Interviewer: The site is mostly beta strand, with greasy side chains lying among charged and polar ones, so a binder has to cover the former without stranding the latter. Our target is a cyclic diguanosine monophosphate-binding protein from Vibrionales: MIERRKFSRVIYQADVALIQGAQQYSGSLIDLSLHGLLIKLNDDNALNSAGKLIVHFALNDSDINIIAECEIVNDTNNLLRLCIRHIDIDSISHLKRLVELNVGNSELLLRQLSELTETH

The starting binder is a nanobody, numbered sequentially along its chain: EVQLVESGGGVVQPGGSLRLSCAASGFTFSIYVMYWYRQAAGIERELIASIWRKGSTNYVDSVKGRFTISRDNSENTMYLQMNSLRAEDTGLYYCAAINSRSPPNPVLYWGQGTLVTVSS

In silico complex, binder last:
Amino acid sequence: MIERRKFSRVIYQADVALIQGAQQYSGSLIDLSLHGLLIKLNDDNALNSAGKLIVHFALNDSDINIIAECEIVNDTNNLLRLCIRHIDIDSISHLKRLVELNVGNSELLLRQLSELTETH
Amino acid sequence: EVQLVESGGGVVQPGGSLRLSCAASGFTFSIYVMYWYRQAAGIERELIASIWRKGSTNYVDSVKGRFTISRDNSENTMYLQMNSLRAEDTGLYYCAAINSRSPPNPVLYWGQGTLVTVSS
């Protein structure tokens, strides 16, 4: 079985807040899955690599917020690879729908652009 | 406006128990994710436990099996039952809260802290 599952990661750009203790950082979400996040922080950080983080971002074009408790898998030059340790059922459902819609929206957009360029 | 007031701290012998309370006032408690943090002298605040809107909980390894977080949405109060206390549990304990819905930008609200001292 060469391919057993589809892509689980989505390129998604959003402003993100990252909180650990009294420290708060801002950055950009680069990609996401139901299990992990890739975030580029705007500034140098003093995060405790053994500690938990709170990560927050809003879904674009909505008033829905995703809050997750994460741990650091890797921190290289403020590029953080995080694993999600806890997220509630409502937030998981929104995240799952985000992944599904972005994959579907991308395919639909490419098809529509193809049709437009063929006609003209 | 959310306000958080911790209580229940005190002096206890190793192996003892304490129950901390965090009374919230302001708006709808039930849509907030609630946290307990602790801060030992000379160390940054660390997240130790969380309880989410629908009651799911998460703990850091150092307190699993000894501490239990709970919430009573009818009383706008979160609790931390701390059992089998150790000297390394000594510190200032803070409750914290984040609105899991609106607004888009997260605001982490903090209490003033309650002191727990575990000493023989």

Designer: Every structure and binding outcome here comes from prediction, and none is measured. Each step makes substitutions in the reference, meaning the best design so far.

Interviewer: Is the variant with P103V and P106S, both in CDR3, a stronger or weaker binder than the starting design?

Designer: Weaker, by prediction. Binder P106 rests against target A17 and H56, and P103 grazes target N65. The variant cannot be placed with confidence. Lost packing or a floppier loop could be responsible.

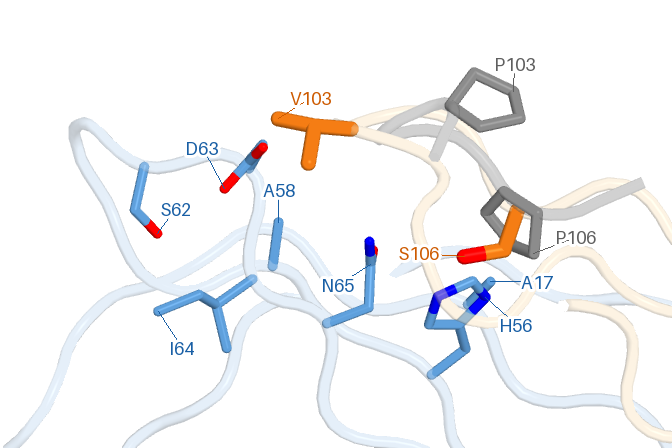
P103V and P106S near target A17, H56 and N65, with old side chains gray, new ones orange and target residues blue. Only one of the repeated predictions is pictured each time, with dashes for its possible hydrogen bonds; some don't hold up in repeat predictions, and the text doesn't count them.

Interviewer: Where do S50T and Y59A in CDR2, with S100R in CDR3, land relative to the reference?

Designer: Below it, as computed. In the reference, S50 hydrogen-bonds to target E69, the Y59 backbone bonds to target K52, and S100 brushes target N65 and I67. No reliable arrangement emerges for the variant, so the cause stays open.

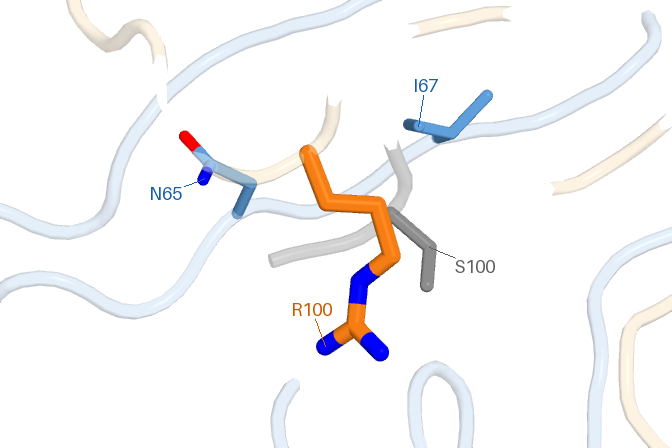
S100R, overlaid on the reference pose, beside target N65 and I67.

Interviewer: What consequence does Y59D with S100R have for binding?

Designer: It is predicted to weaken, again without a trustworthy placement. The shared S100R is a suspect, since arginine may be too bulky beside target I67, but both steps also remove the binder's Y59 ring.

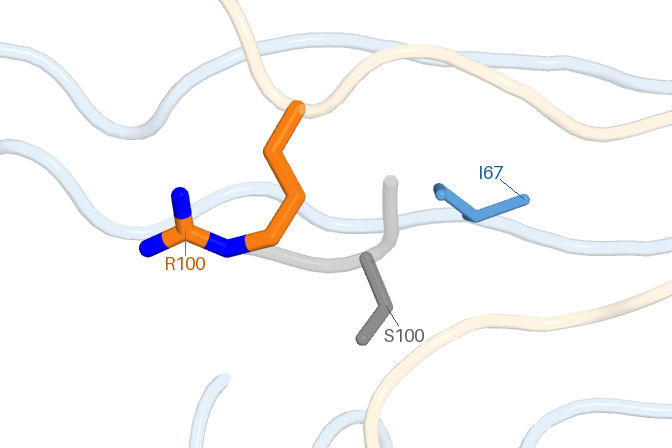
S100R, overlaid on the reference pose, beside target I67.

Interviewer: How do S56T and N58D in CDR2, plus S102R in CDR3, look for binding?

Designer: Poor; modelled binding deteriorates. Binder S56 hydrogen-bonds to target H86, N58 bonds to target K52 and E69, and S102 skims target N65. Aspartate could repel that glutamate, though the variant's position is too uncertain to tell.

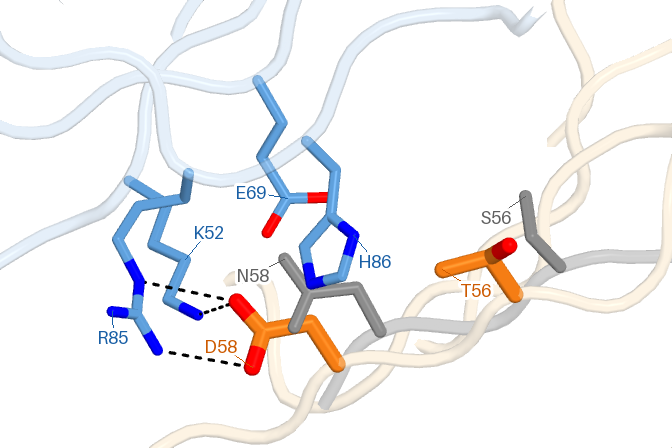
S56T and N58D with target K52, E69 and H86.

Interviewer: Is the binder stronger or weaker with Y35N in CDR1 and I98V in CDR3?

Designer: Far weaker in the prediction. Binder Y35 lies against target I54, while I98 has no lasting contact. The variant finds no convincing fit, perhaps because a small, polar asparagine covers the target isoleucine poorly.

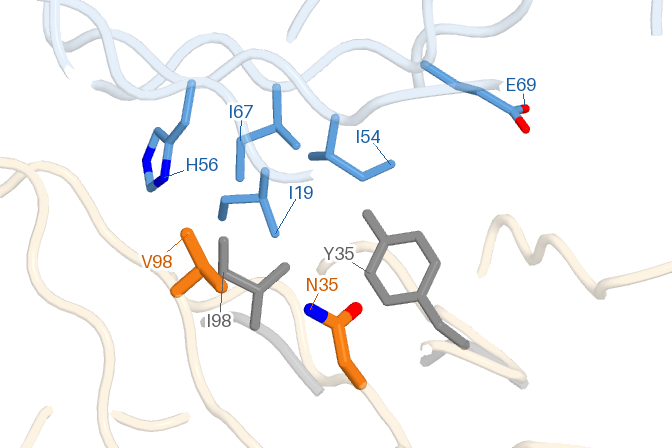
Y35N and I98V with target I54, H56 and I67.

Interviewer: Where does W52Y in CDR2, with P106S and V107R in CDR3, land?

Designer: Above the reference in predicted binding, so all three carry forward. Like the tryptophan, Y52 hydrogen-bonds to target E69 and lies against target H86 and D88, though it no longer packs against target I67. S106 gives up the proline's packing and, like R107, only grazes target Q24. Tyrosine may suit this polar patch better, but the contacts do not clearly explain the gain.

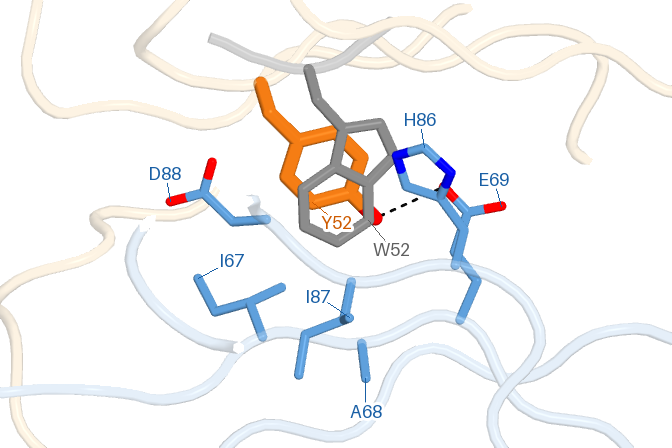
W52Y among target I67, E69, H86 and D88.

Interviewer: What do T57Y and N58A in CDR2 do to binding?

Designer: Essentially nothing, as modelled, and the reference stays. Either residue at binder position 57 only brushes target H86. A58 still leans on that histidine but loses the hydrogen bond to target E69, suggesting this particular bond is dispensable, or offset by a new one from the binder's S102 backbone to target N65.

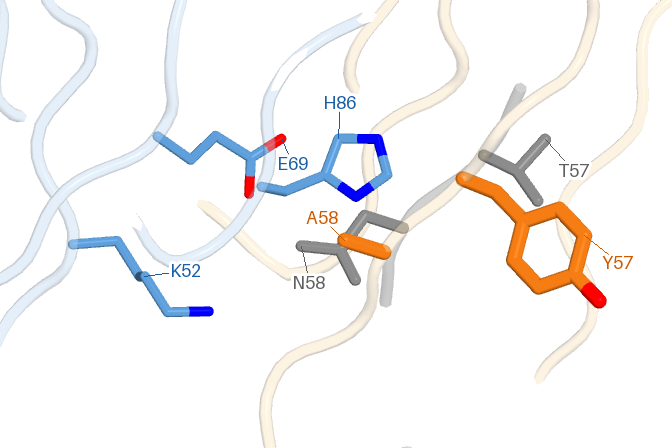
T57Y and N58A near target K52, E69 and H86.

Interviewer: How do V33I in CDR1 and I98L in CDR3 look?

Designer: Promising: predicted binding improves, and this becomes the reference. V33 hardly reaches target I67, whereas the longer I33 packs against it. Binder residue 98 moves from target H56 onto that same isoleucine. Enclosing a greasy side chain plausibly helps by shielding it from water, though the two substitutions share the credit.

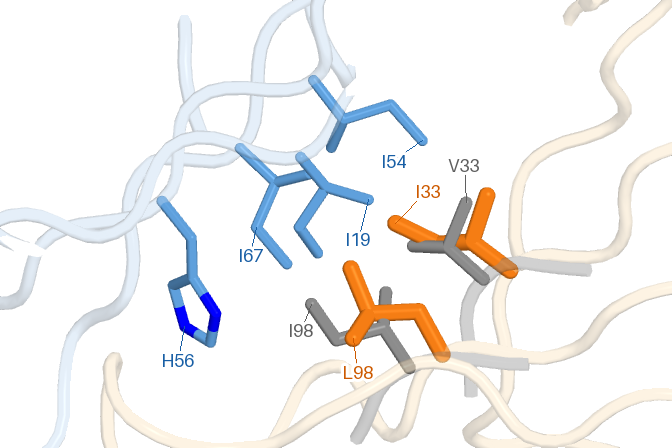
V33I and I98L with target H56 and I67.

Interviewer: Is the Y35I and R107H variant stronger or weaker?

Designer: Weaker, the prediction says. I35 scarcely reaches target I54, where the tyrosine sits snugly, and binder L47 shifts from target E69 to that isoleucine. H107 grazes target Q24 just as arginine does. The cost could lie in the lost ring or the lost charge.

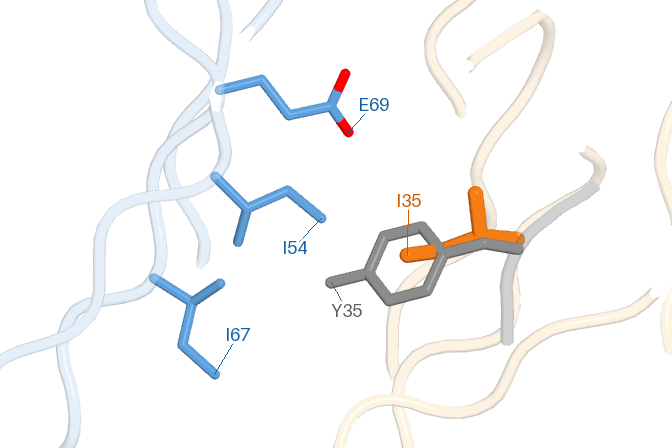
Y35I near target I54, I67 and E69.

Interviewer: Where does Y35R with R107E land?

Designer: Far below the reference, as computed, with no dependable placement. Y35R puts a charge where the ring meets the nonpolar target I54, which is probably costly. R107E also reverses a charge near target Q24 and may contribute.

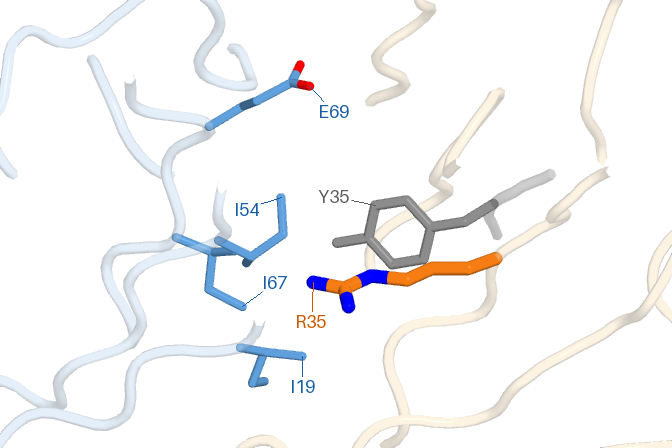
Y35R with target I19, I54, I67 and E69.

Interviewer: What consequence do N58D and R107V have?

Designer: Binding is expected to weaken. D58 gains a salt bridge to target K52, but it replaces a hydrogen bond to target E69 with a negative charge close to that glutamate. Repulsion may outweigh the new bridge. V107 keeps only the faint touch on target Q24, although losing arginine's charge could matter too.

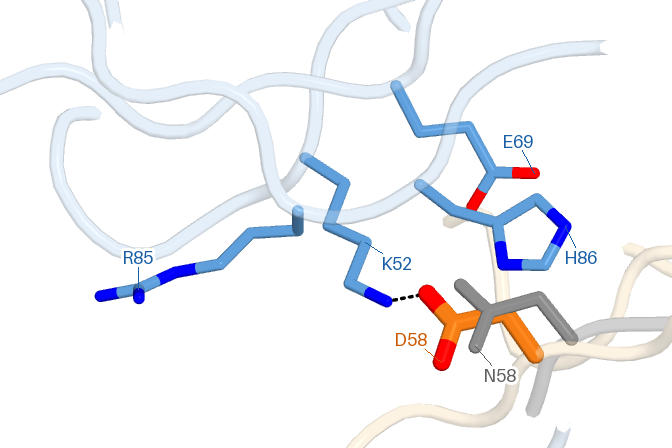
N58D beside target K52, E69 and H86.

Interviewer: How does Y35I look when paired with N58T?

Designer: Unremarkable, with predicted binding about unchanged, so neither is kept. I35 again loosens contact with target I54. T58 preserves the bond to target E69 and the contact with target H86, and adds packing on the glutamate. Either threonine compensates, or Y35I costs little by itself.

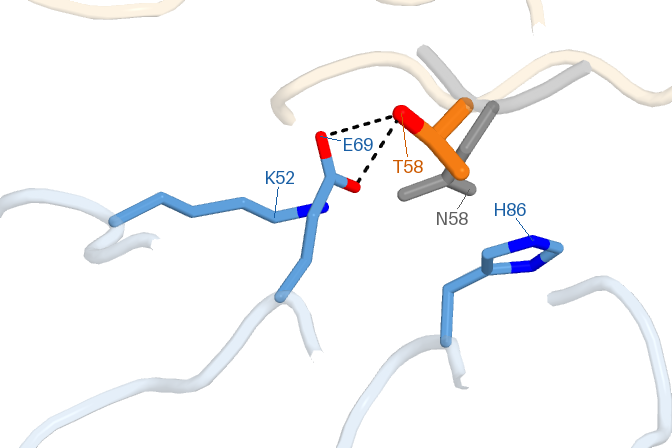
N58T beside target K52, E69 and H86.

Interviewer: Do S50Y and Y52N in CDR2, with R101L in CDR3, make a stronger or weaker binder?

Designer: A far weaker one by prediction, and it shifts on the target. Y50 now meets target I67, N52 bonds to target D88 and D90, and L101 reaches target D63. Binder positions 50 and 52 both lose their hydrogen bonds to target E69, and Y35 leaves target I54. The new contacts apparently cannot replace these.

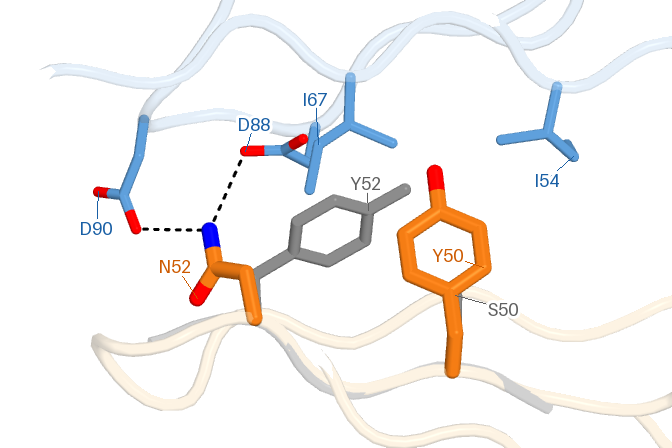
S50Y and Y52N near target I67, D88 and D90, with the old binder overlaid on the new pose.

Interviewer: Where do P103V and P104K in CDR3 land?

Designer: Above the reference in the computed ranking, and both carry forward. P103 just touches target H56, but V103 settles across target D15, V16, A17, H56, F57 and A58. It takes over the patch that P104 covers, while K104 makes no steady contact, and binder S106 gains a hydrogen bond to target H56. Removing both prolines may let the loop seat the valine. P103V also appears in the first step, so its value seems to depend on its surroundings.

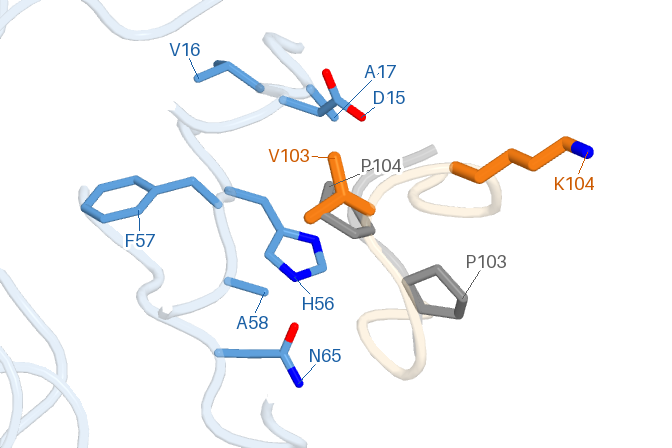
P103V and P104K with target D15, V16, A17, H56, F57 and A58.

Interviewer: What happens to binding with I33V, K54G and S102D, one in each CDR?

Designer: Little changes in the prediction, and the reference stands. V33 draws back from target I67, G54 loses the salt bridge to target D90, and D102 barely engages. However, binder Y52 picks up the isoleucine and R53 switches from target D88 to D90, so neighbours appear to fill in.

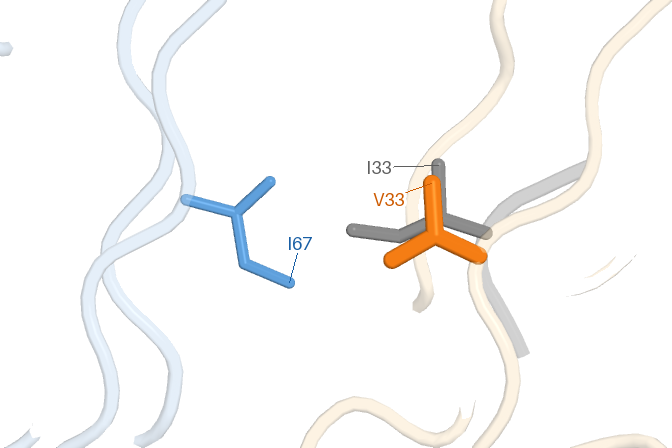
I33V beside target I67.

Interviewer: How do Y52T and R101L look?

Designer: Poor; computed binding declines. T52 keeps contact with target D88 but loses the bond to target E69 and the packing on target H86. Binder residue 101 only skims target N65 either way, so threonine's short reach is the likelier cause.

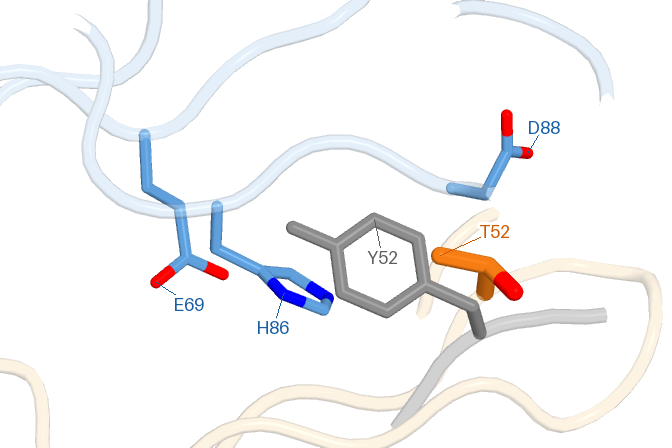
Y52T with target E69, H86 and D88.

Interviewer: Is the Y52M and V103I variant stronger or weaker?

Designer: Much weaker, as modelled. M52 still lies against target H86 and D88 but has no hydroxyl to offer target E69. Of valine's broad footprint, I103 retains only target H56, as though one extra carbon prevents it from seating. Both losses may count.

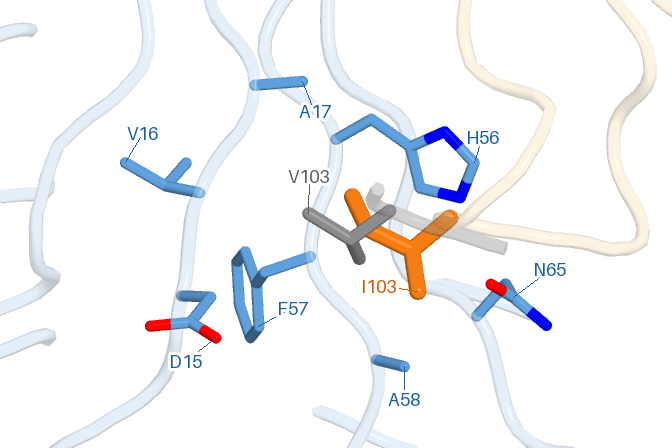
V103I near target D15, A17, H56 and A58.

Interviewer: Where does Y52F with S106D land?

Designer: Far below the reference in predicted binding. F52 keeps the ring contacts but cannot hydrogen-bond to target E69. D106 still bonds to target H56, yet loses the backbone bond to target Q24, and binder V103 slips off target D15. The missing hydroxyl is a plausible cause, but it cannot be separated from the added charge.

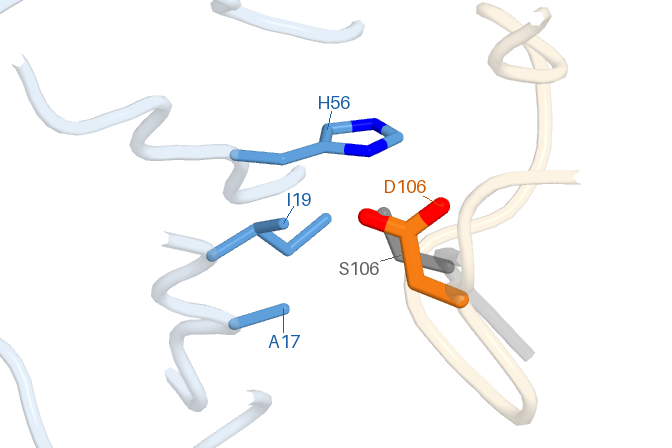
S106D with target A17, I19 and H56.

Interviewer: What consequence do N58D, V103P and S106G have?

Designer: Predicted binding becomes far weaker. D58 again pairs with target K52 while sitting close to the like-charged target E69. P103 merely brushes the surface that valine fills, and G106 loses the bonds to target Q24 and H56. Both CDR2 and CDR3 probably suffer.

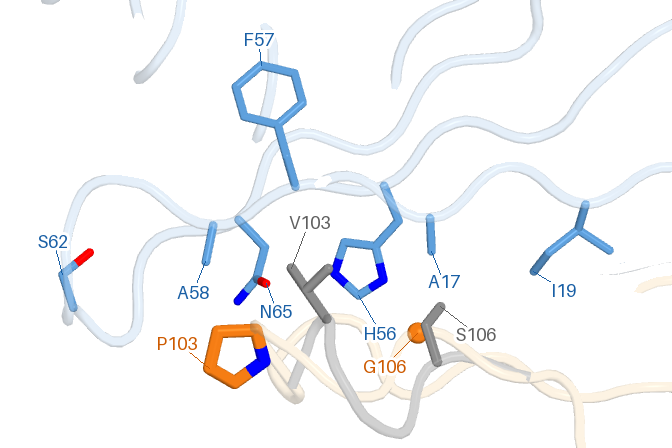
V103P and S106G near target A17, I19, H56 and A58.

Interviewer: Which design comes out best overall?

Designer: The one carrying V33I, W52Y, I98L, P103V, P104K, P106S and V107R. It has a confidently modelled interface and is predicted to bind far better than the start: EVQLVESGGGVVQPGGSLRLSCAASGFTFSIYIMYWYRQAAGIERELIASIYRKGSTNYVDSVKGRFTISRDNSENTMYLQMNSLRAEDTGLYYCAALNSRSVKNSRLYWGQGTLVTVSS

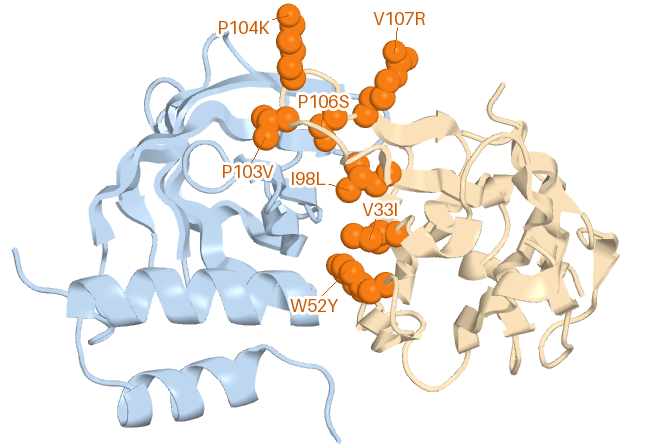
The final complex, with the target pale blue, the binder pale orange and side chains that differ from the start as orange spheres.

Interviewer: So what does this target want from a binder?

Designer: The predictions favor neutral hydrogen-bond donors around target E69, especially binder S50 and Y52, whose ring also covers target H86 and D88. Binder position 58 is more forgiving, though every variant with aspartate there fares worse. They favor nonpolar cover for the target's isoleucines, with binder I33 and L98 on target I67, and binder Y35 and L108 on target I54. In CDR3 they favor a compact V103 against the strands around target A17 and H56, with S106 hydrogen-bonding alongside. Basic binder residues at 53 and 54 complement target D88 and D90, and one may suffice.

They argue against asparagine or arginine at binder position 35, arginine at 100, losing the bond from 52 to target E69, and trading the seated V103 for isoleucine or proline. Since the substitutions all come in groups, each of these preferences remains an inference.